# Designing a minibinder for the ISPpu9 transposase

Target, ISPpu9 transposase: MAEAKSKLKIINPDAAGIDIGSTVHYVCVPEGRDKQHIQKFGCFTVDLHNLAKWLKKCQVRTVAMESTGVYWIPLFQILESYKFEVKLVNARHVKNVPGRKSDVQDCQWLQQLHSYGLLQGSFRPENLFKISER

Starting binder: NEEEEDEEYREYMRKFKRAKKLVKKALKKYERLNGVPYTEVEPSELLDFIYYEMKDEGIEEDIIARAFIDVANQ

Co-folded model of the target and the binder:
Amino acid sequence: MAEAKSKLKIINPDAAGIDIGSTVHYVCVPEGRDKQHIQKFGCFTVDLHNLAKWLKKCQVRTVAMESTGVYWIPLFQILESYKFEVKLVNARHVKNVPGRKSDVQDCQWLQQLHSYGLLQGSFRPENLFKISER
Amino acid sequence: NEEEEDEEYREYMRKFKRAKKLVKKALKKYERLNGVPYTEVEPSELLDFIYYEMKDEGIEEDIIARAFIDVANQ
């Protein structure tokens, strides 16, 4: 008997997740877009342009990243200049697994949430993060 | 300290495993009530339903979301 697929509907197939750091950003794109679908980039302007160019190479159209602190701002500005859609996420609503925090896992989690449309921005609080009403 | 982290992780895993069981039930209930496979439904609608079904379970919603994605993609 044919097995039904149990995979969730993909809402944003060209989605990336970015874990913002003070010195390094970790970026996750969909598997198959590059041999190494998770890469890290520095925070100097040239590094941020290289990050944006890599996202274009991987055919990314939309990016999720956290907006805590100030380290996201230069990257946000560069990504907008490359015409990416950027979804800003409040980090207090994206908790990590206890004892398993890693920048690689954080960017992967953001990428998954974004691909499934569970991060529909700070302007639509009734999605995954409807708990902000609580 | 390592003992507190280990206990926190064990508590997380207990909640995660319970959440997976309840998510499976909620997804079957959703399909029964709406007459469509959940794979054809927007994930945000499914998760909103799951949150409602599990509102009294004492499980943090980030744990529920992780359980949902794990269950739904198996």

Nothing here is measured: every structure and every effect on binding is a model's prediction.

## 1. Tyr12→Phe/Asp62→Trp

Binder Tyr12, in helix 1, rests on target Val97 and Pro98, while Asp62, in helix 3, meets target Lys95. Is this variant a stronger or a weaker binder than the starting design?

Result: Neither; predicted binding is equivalent, and the start remains the working design. Phe12 keeps both partners, suggesting the hydroxyl is dispensable. Trp62 adds target Asn96 without an evident payoff.

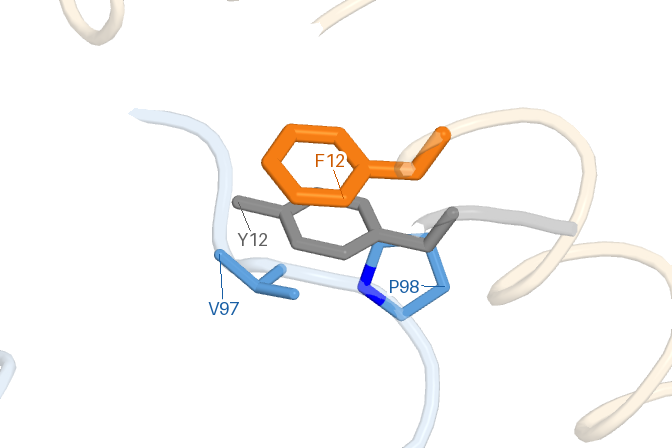
Tyr12→Phe beside target Val97 and Pro98, with the old side chain gray, the new one orange and target residues blue. Here and below, any dashes link polar atoms that lie close in one sampled model; the text goes by what most predictions agree on, which may be fewer bonds.

## 2. Asn73→Asp/Gln74→His

At the binder's tail, Asn73 hydrogen-bonds to target Tyr116 and the backbone of Leu8, and Gln74 grazes target Ser6. Should this count as a gain-of-binding variant?

Result: No, it is predicted to lose binding. Asp73 keeps only the Tyr116 bond, and His74 finds no lasting partner. Either mutation could be responsible.

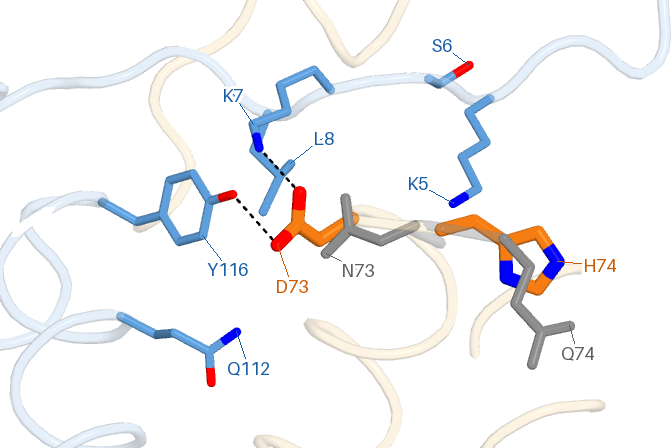
Asn73→Asp/Gln74→His with target Lys5 through Leu8, Gln112 and Tyr116.

## 3. Asp62→Trp/Ile69→Val/Asn73→Glu

Binder Asp62 touches target Lys95, Ile69 in helix 3 lies against target Trp109, Tyr116 and Leu118, and Asn73 bonds to target Leu8 and Tyr116. How would you characterise the effect on binding?

Result: Favourable: predicted binding improves, and this becomes the working design. Trp62 spans target Lys95, Asn96 and Val97. The smaller Val69 releases target Leu118, which binder Phe68 picks up. Glu73 gives up the Leu8 bond but touches target Ser6 and hydrogen-bonds to Gln112 and Tyr116. Since Trp62 brought no gain in variant 1, the combination probably matters.

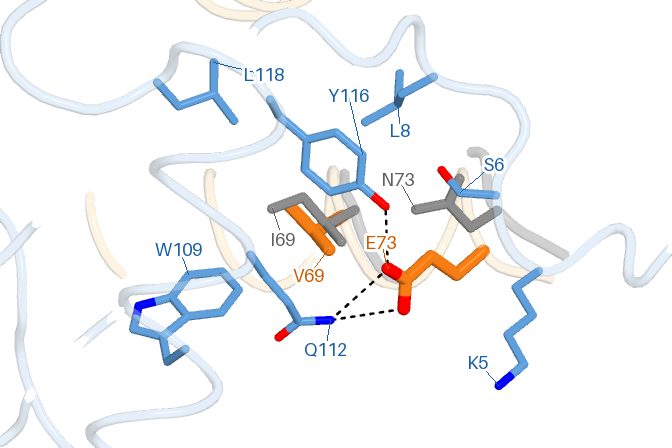
Ile69→Val/Asn73→Glu near target Ser6, Trp109, Gln112, Tyr116 and Leu118.

## 4. Ala65→His/Arg66→Val

In helix 3, binder Ala65 skims target Trp109. Arg66 lies along target Val97 and Trp109 and hydrogen-bonds to the Lys95 backbone. What do these mutations do to affinity?

Result: They lower predicted affinity sharply. His65 makes only glancing contacts, Val66 retains just Trp109, and binder Glu8 and Tyr9 lose their hold on the target. Valine cannot replace arginine's hydrogen bond, which may help anchor this loop of the target.

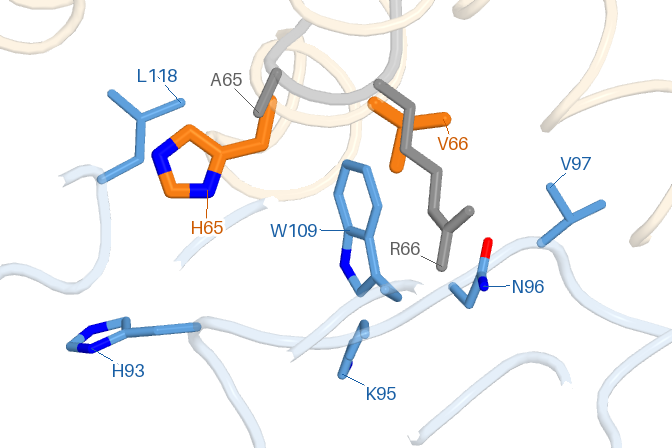
Ala65→His/Arg66→Val with target His93, Lys95 through Val97, Trp109 and Leu118.

## 5. Arg66→Ile/Ala72→Trp/Glu73→Ile

Binder Arg66 bonds to target Lys95. Ala72, late in helix 3, touches target Leu8 and forms a backbone hydrogen bond with Lys7, while Glu73 bonds to target Gln112 and Tyr116. How is binding affected?

Result: Very negatively, in the prediction, with no reliable placement of the binder. Removing two polar side chains while crowding a small site could explain it.

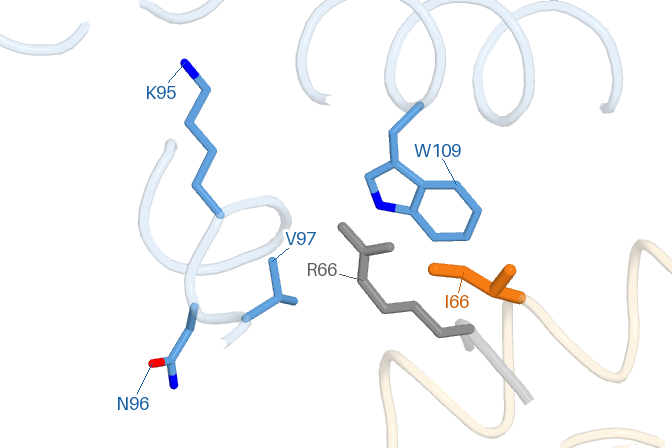
Arg66→Ile with target Lys95, Asn96, Val97 and Trp109.

## 6. Val41→Ala/Leu47→Trp/Arg66→Ala

Binder Val41, in a loop, brushes target Lys9. Leu47, in helix 2, meets target Leu118, and Arg66 engages target Lys95, Val97 and Trp109. Stronger or weaker than the working design?

Result: Much weaker, by prediction, and the binding arrangement is uncertain. Losing arginine is again a suspect, though tryptophan may also be too large at position 47.

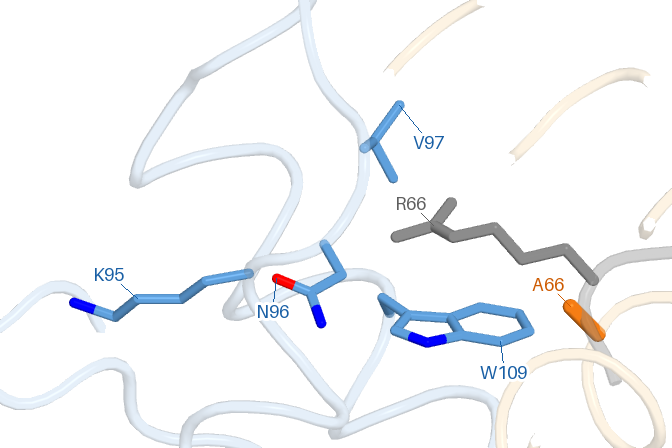
Arg66→Ala with target Lys95, Asn96, Val97 and Trp109.

## 7. Tyr9→Met/Asp48→Glu/Phe68→Asp

Binder Tyr9, in helix 1, contacts target Val97 and Arg100. Asp48, in helix 2, has no regular partner, and Phe68, in helix 3, bridges target Leu8 and Leu118. Does this variant gain binding?

Result: No, it is predicted to lose a great deal, and no dependable complex emerges. Placing aspartate's charge between two leucines is a plausible cause, though it is not tested alone.

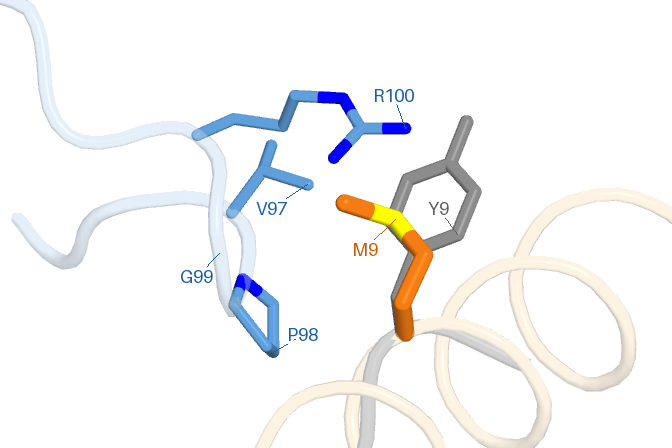
Tyr9→Met, overlaid on the earlier design's pose, with target Val97 through Arg100.

## 8. Glu8→Gln/Arg66→Ser

Binder Glu8, in helix 1, leans on target Pro98, and Arg66 reaches target Lys95, Val97 and Trp109. What is the effect on binding?

Result: Strongly unfavourable: predicted binding suffers. Gln8 loses Pro98, and Ser66 only skims Val97 and Trp109. Serine is polar but seems too short to reach the Lys95 backbone.

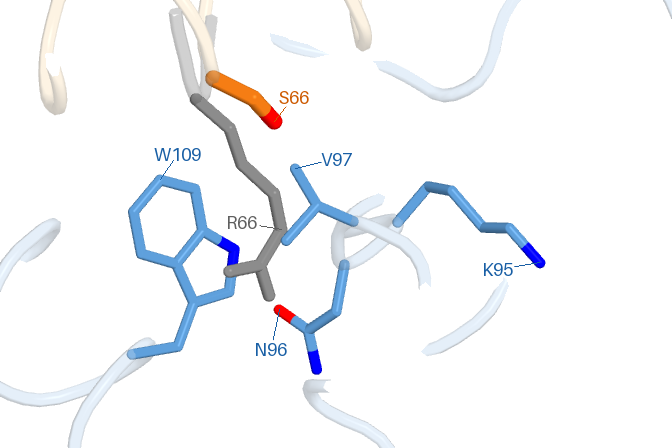
Arg66→Ser with target Lys95, Asn96, Val97 and Trp109.

## 9. Tyr9→Arg/Tyr12→Gln/Thr39→Ser

Binder Tyr9 and Tyr12 together cover target Val97, Pro98 and Arg100, while loop residue Thr39 touches target Lys7. What happens to affinity?

Result: Predicted affinity falls. Ser39 keeps Lys7, but Arg9 and Gln12 touch only Pro98, leaving Val97 to binder Phe16. Binder Arg66 loses its backbone bond and sits near the like-charged target Arg100, and Glu73 loses its bond to target Tyr116. The aromatic rings probably suit the Val97–Pro98 surface better than polar chains do.

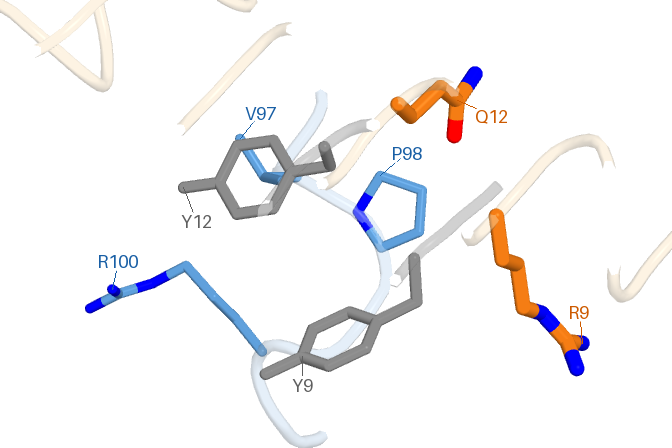
Tyr9→Arg/Tyr12→Gln with target Val97, Pro98 and Arg100.

## 10. Asp6→Ser/Trp62→Tyr/Glu73→Asp

Binder Asp6, in helix 1, makes no sustained contact. Trp62 covers target Lys95 through Val97, and Glu73 engages target Ser6, Gln112 and Tyr116. How does binding respond?

Result: Negatively, the model predicts. Ser6 stays clear of the target, and Asp73 keeps both hydrogen bonds but loses target Ser6. Tyr62 holds only Lys95, and binder Tyr9 leaves target Arg100. The smaller ring's reduced coverage may contribute.

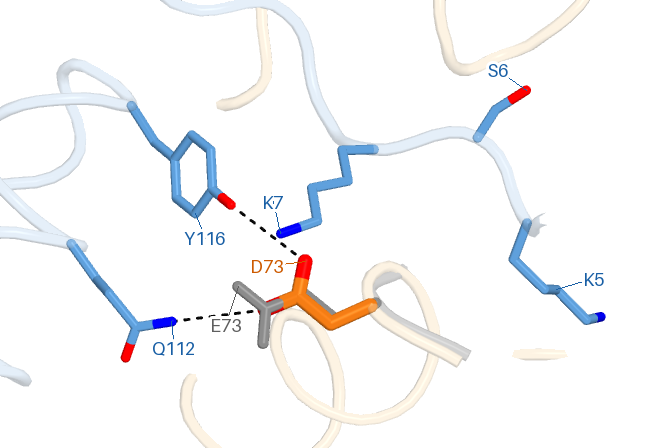
Glu73→Asp with target Lys5 through Lys7, Gln112 and Tyr116.

## 11. Ser44→Phe/Leu46→Glu/Glu73→Leu

In helix 2, binder Ser44 lightly touches target Gly117 and Leu118, and Leu46 grazes target Leu8. Glu73 bonds to target Gln112 and Tyr116. Is the variant stronger or weaker?

Result: Far weaker in the model, which cannot place it with confidence. Added bulk at 44, a charge near target Leu8 and lost polarity at 73 are all possible causes.

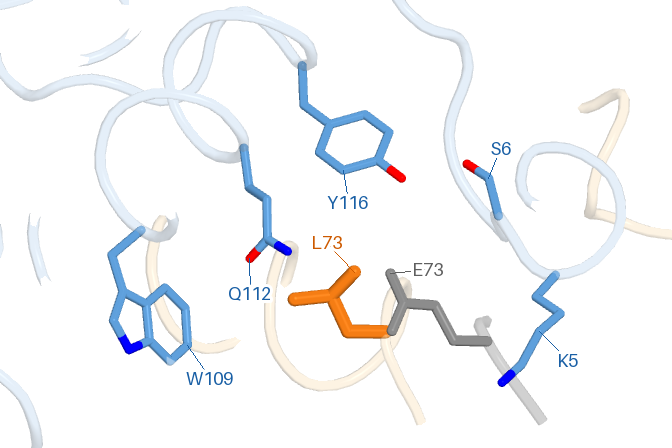
Glu73→Leu with target Lys5, Ser6, Trp109, Gln112 and Tyr116.

## 12. Glu8→Tyr/Trp62→Tyr

Binder Glu8 meets target Pro98, and Trp62 spreads across target Lys95 through Val97. Is this a gain-of-binding variant?

Result: No, it loses predicted binding. Tyr8 keeps Pro98, but Tyr62 again reaches only Lys95, and binder Arg66 slips off Val97. Together with variant 10, this suggests that tryptophan's broader ring fits the loop better.

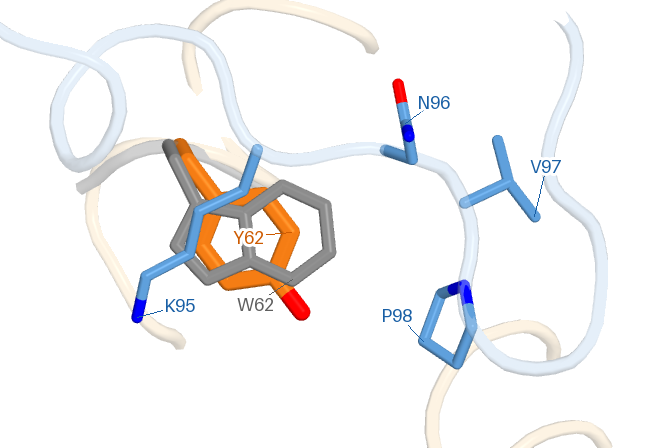
Trp62→Tyr with target Lys95 through Pro98.

## 13. Tyr12→Phe/Phe68→Leu

Binder Tyr12 sits on target Val97 and Pro98, and Phe68 on target Leu8 and Leu118. How would you describe the effect?

Result: Neutral: predicted binding is essentially unaltered, and the working design stays. Phe12 keeps its partners, while Leu68 retains only Leu8. Binder Glu42 gains target Ile11, Trp62 loses target Val97, and Glu73 loses its Tyr116 bond. Hydrophobic character may matter more than a ring at 68.

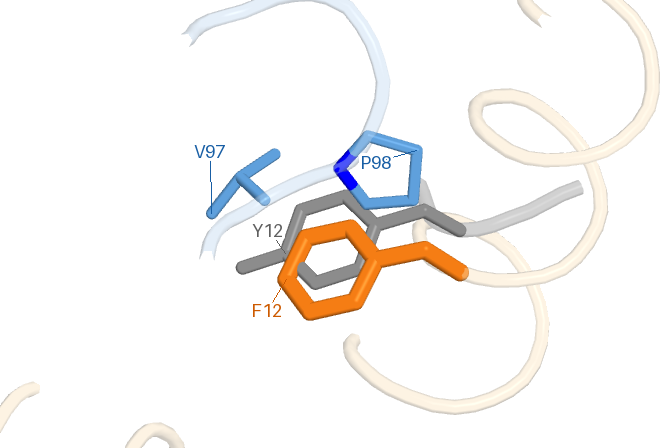
Tyr12→Phe with target Val97 and Pro98.

## 14. Tyr38→Trp/Ala65→Ile

Binder Tyr38, in a loop, lies against target Lys7, and Ala65 just reaches target Trp109. What do these mutations do to affinity?

Result: They raise predicted affinity, and both join the working design. Trp38 keeps Lys7, and Ile65 nestles against target Leu113 and Leu118, although binder Glu73 loses its bond to target Tyr116. Isoleucine plausibly fills hydrophobic space that alanine leaves empty, but tryptophan may share the credit.

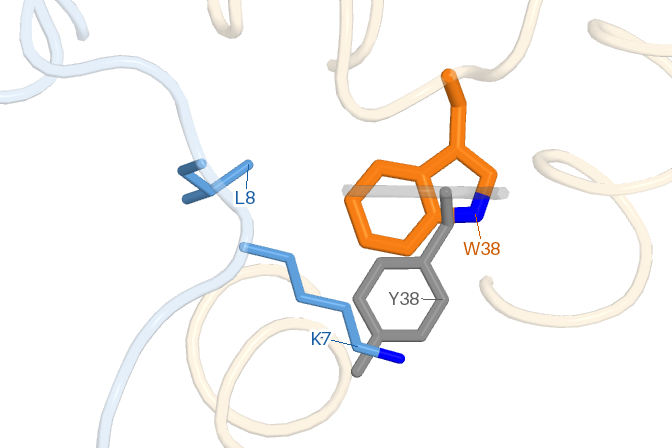
Tyr38→Trp with target Lys7 and Leu8.

## 15. Glu8→Lys/Ile65→Phe

Binder Glu8 touches target Pro98, and Ile65 contacts target Leu113 and Leu118. How is binding affected?

Result: Very negatively, according to the prediction. Lys8 keeps Pro98 and Phe65 adds target Trp109, yet binder Trp62 loses target Asn96 and Val97. The ring may shift helix 3, or lysine may be unwelcome near a loop carrying target Lys95 and Arg100.

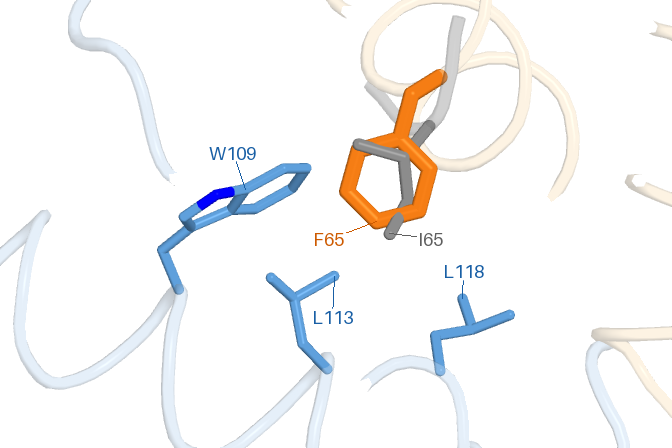
Ile65→Phe with target Trp109, Leu113 and Leu118.

## 16. Pro43→Ile/Asp48→Asn/Arg66→Tyr

Binder Pro43, in helix 2, is surrounded by target Leu8, Lys9, Ile11, Tyr116 and Leu118. Asp48 brushes target Ser122 and Phe123, and Arg66 bonds to target Lys95. Stronger or weaker than the working design?

Result: Much weaker, as modelled, with no trustworthy binding geometry. Both the compact proline and the long arginine are well-connected residues, so either loss could account for it.

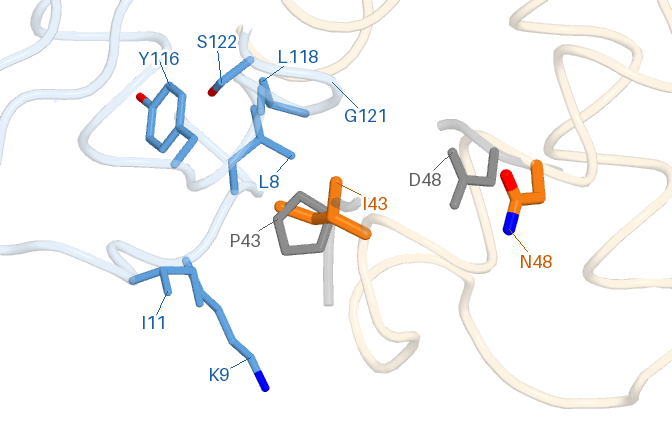
Pro43→Ile/Asp48→Asn near target Leu8, Lys9, Ile11, Tyr116, Leu118 and Ser122.

## 17. Tyr52→Val/Glu73→Asp/Gln74→Leu

Binder Tyr52, in helix 2, meets target Phe129. Glu73 now rests on target Ala4 and Ser6, and Gln74 skims target Lys7. Does this variant gain binding?

Result: No, the predicted change is neutral, and it is not kept. Val52 loses Phe129 and Asp73 makes only faint contacts. Leu74, however, runs along target Ala4 through Lys7 and forms a backbone hydrogen bond with Lys5. Gains and losses may cancel.

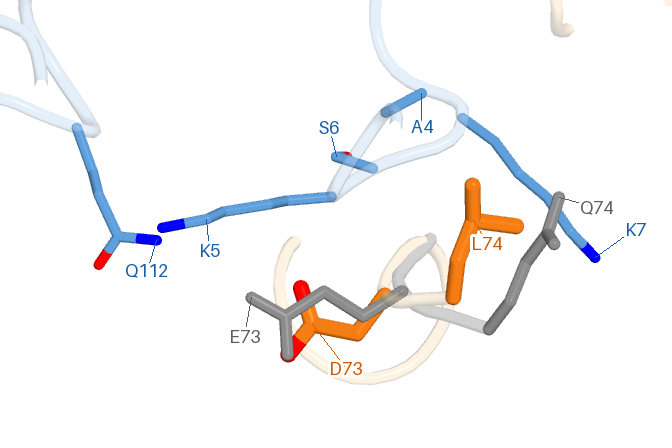
Glu73→Asp/Gln74→Leu with target Ala4 through Lys7 and Gln112.

## 18. Tyr9→Arg/Glu40→Gln/Ala72→Ile

Binder Tyr9 contacts target Val97, and loop residue Glu40 grazes target Lys9. Ala72 touches target Leu8 and bonds to the Lys7 backbone. What is the effect on binding?

Result: Strongly unfavourable in the model. Arg9 only brushes target Pro98, and Gln40 disengages. Ile72 and binder Glu73 gain target Tyr116, but the backbone bond disappears, and binder Trp38 and Thr39 leave Lys7, with Trp38 moving to Leu8. Bulk at 72 may displace this target segment, compounding the loss of Tyr9.

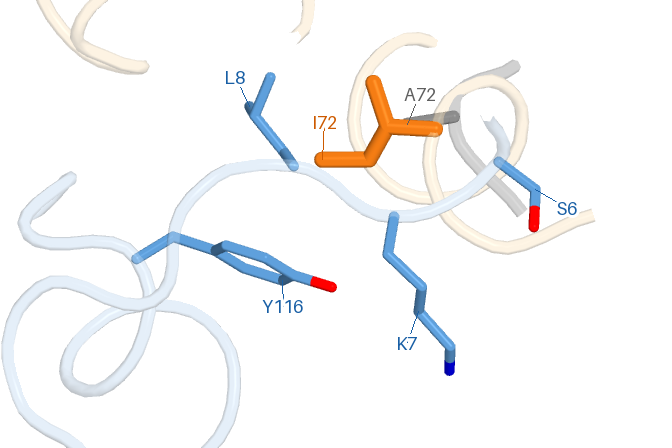
Ala72→Ile with target Ser6, Lys7, Leu8 and Tyr116.

## 19. Thr39→Glu/Tyr51→Leu/Gln74→Glu

Binder Thr39 touches target Lys7, as does Gln74 more lightly. Tyr51, in helix 2, meets target Phe123. What happens to affinity?

Result: Predicted affinity is about unchanged, so the working design stands. Both glutamates keep the earlier Lys7 contacts, Leu51 loses Phe123, and binder Ile65 loses target Leu113 and Leu118. The contacts do not explain why these losses cost so little.

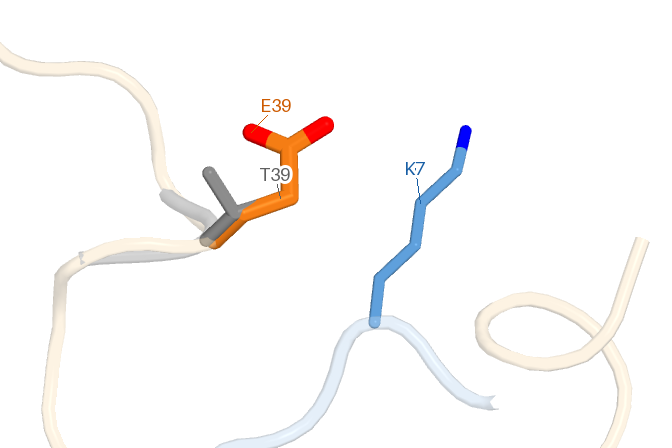
Thr39→Glu with target Lys7.

## What this target wants from a binder

The best design is variant 14, which carries Tyr38→Trp/Asp62→Trp/Ala65→Ile/Ile69→Val/Asn73→Glu and is predicted to bind far better than the start, with a confidently modelled interface.

Final binder: NEEEEDEEYREYMRKFKRAKKLVKKALKKYERLNGVPWTEVEPSELLDFIYYEMKDEGIEEWIIIRAFVDVAEQ

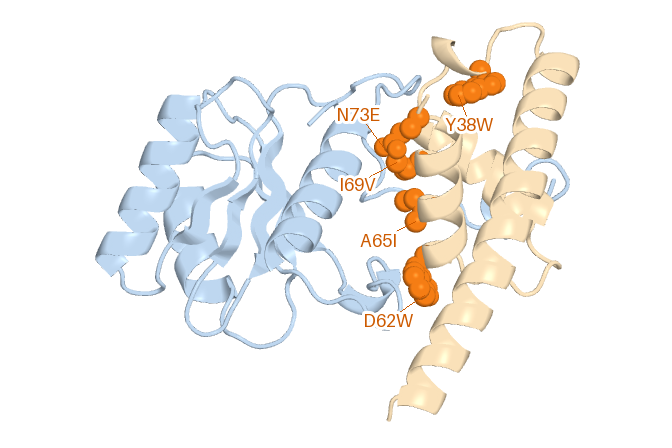
The final complex, with the target pale blue, the binder pale orange and side chains that differ from the start as orange spheres.

Mutations always come in groups here, so preferences at single positions are inferences. Along the target's Lys95–Pro98 loop, the predictions favor binder Arg66, which combines long-range packing with a hydrogen bond to the backbone; every variant replacing it fares far worse. They also favor tryptophan over tyrosine at binder position 62, tyrosine at 9 and an aromatic ring at 12.

Against target Leu8, Trp109, Leu113, Tyr116 and Leu118, they favor hydrophobic side chains of fitting size: binder Pro43, Leu47, Ile65, Val69 and phenylalanine or leucine at 68. Beside the target's N-terminal segment, they favor binder Trp38, a small Ala72 that keeps its backbone bond, and a polar residue such as glutamate at 73. Binder positions 39, 51, 52 and 74 appear more forgiving.

The predictions argue against charge at binder positions 46 and 68, arginine at 9, nonpolar residues at 73, and extra bulk at 44, 47 and 72 or a ring at 65. A new contact appears to be of little use if it dislodges the ones around it.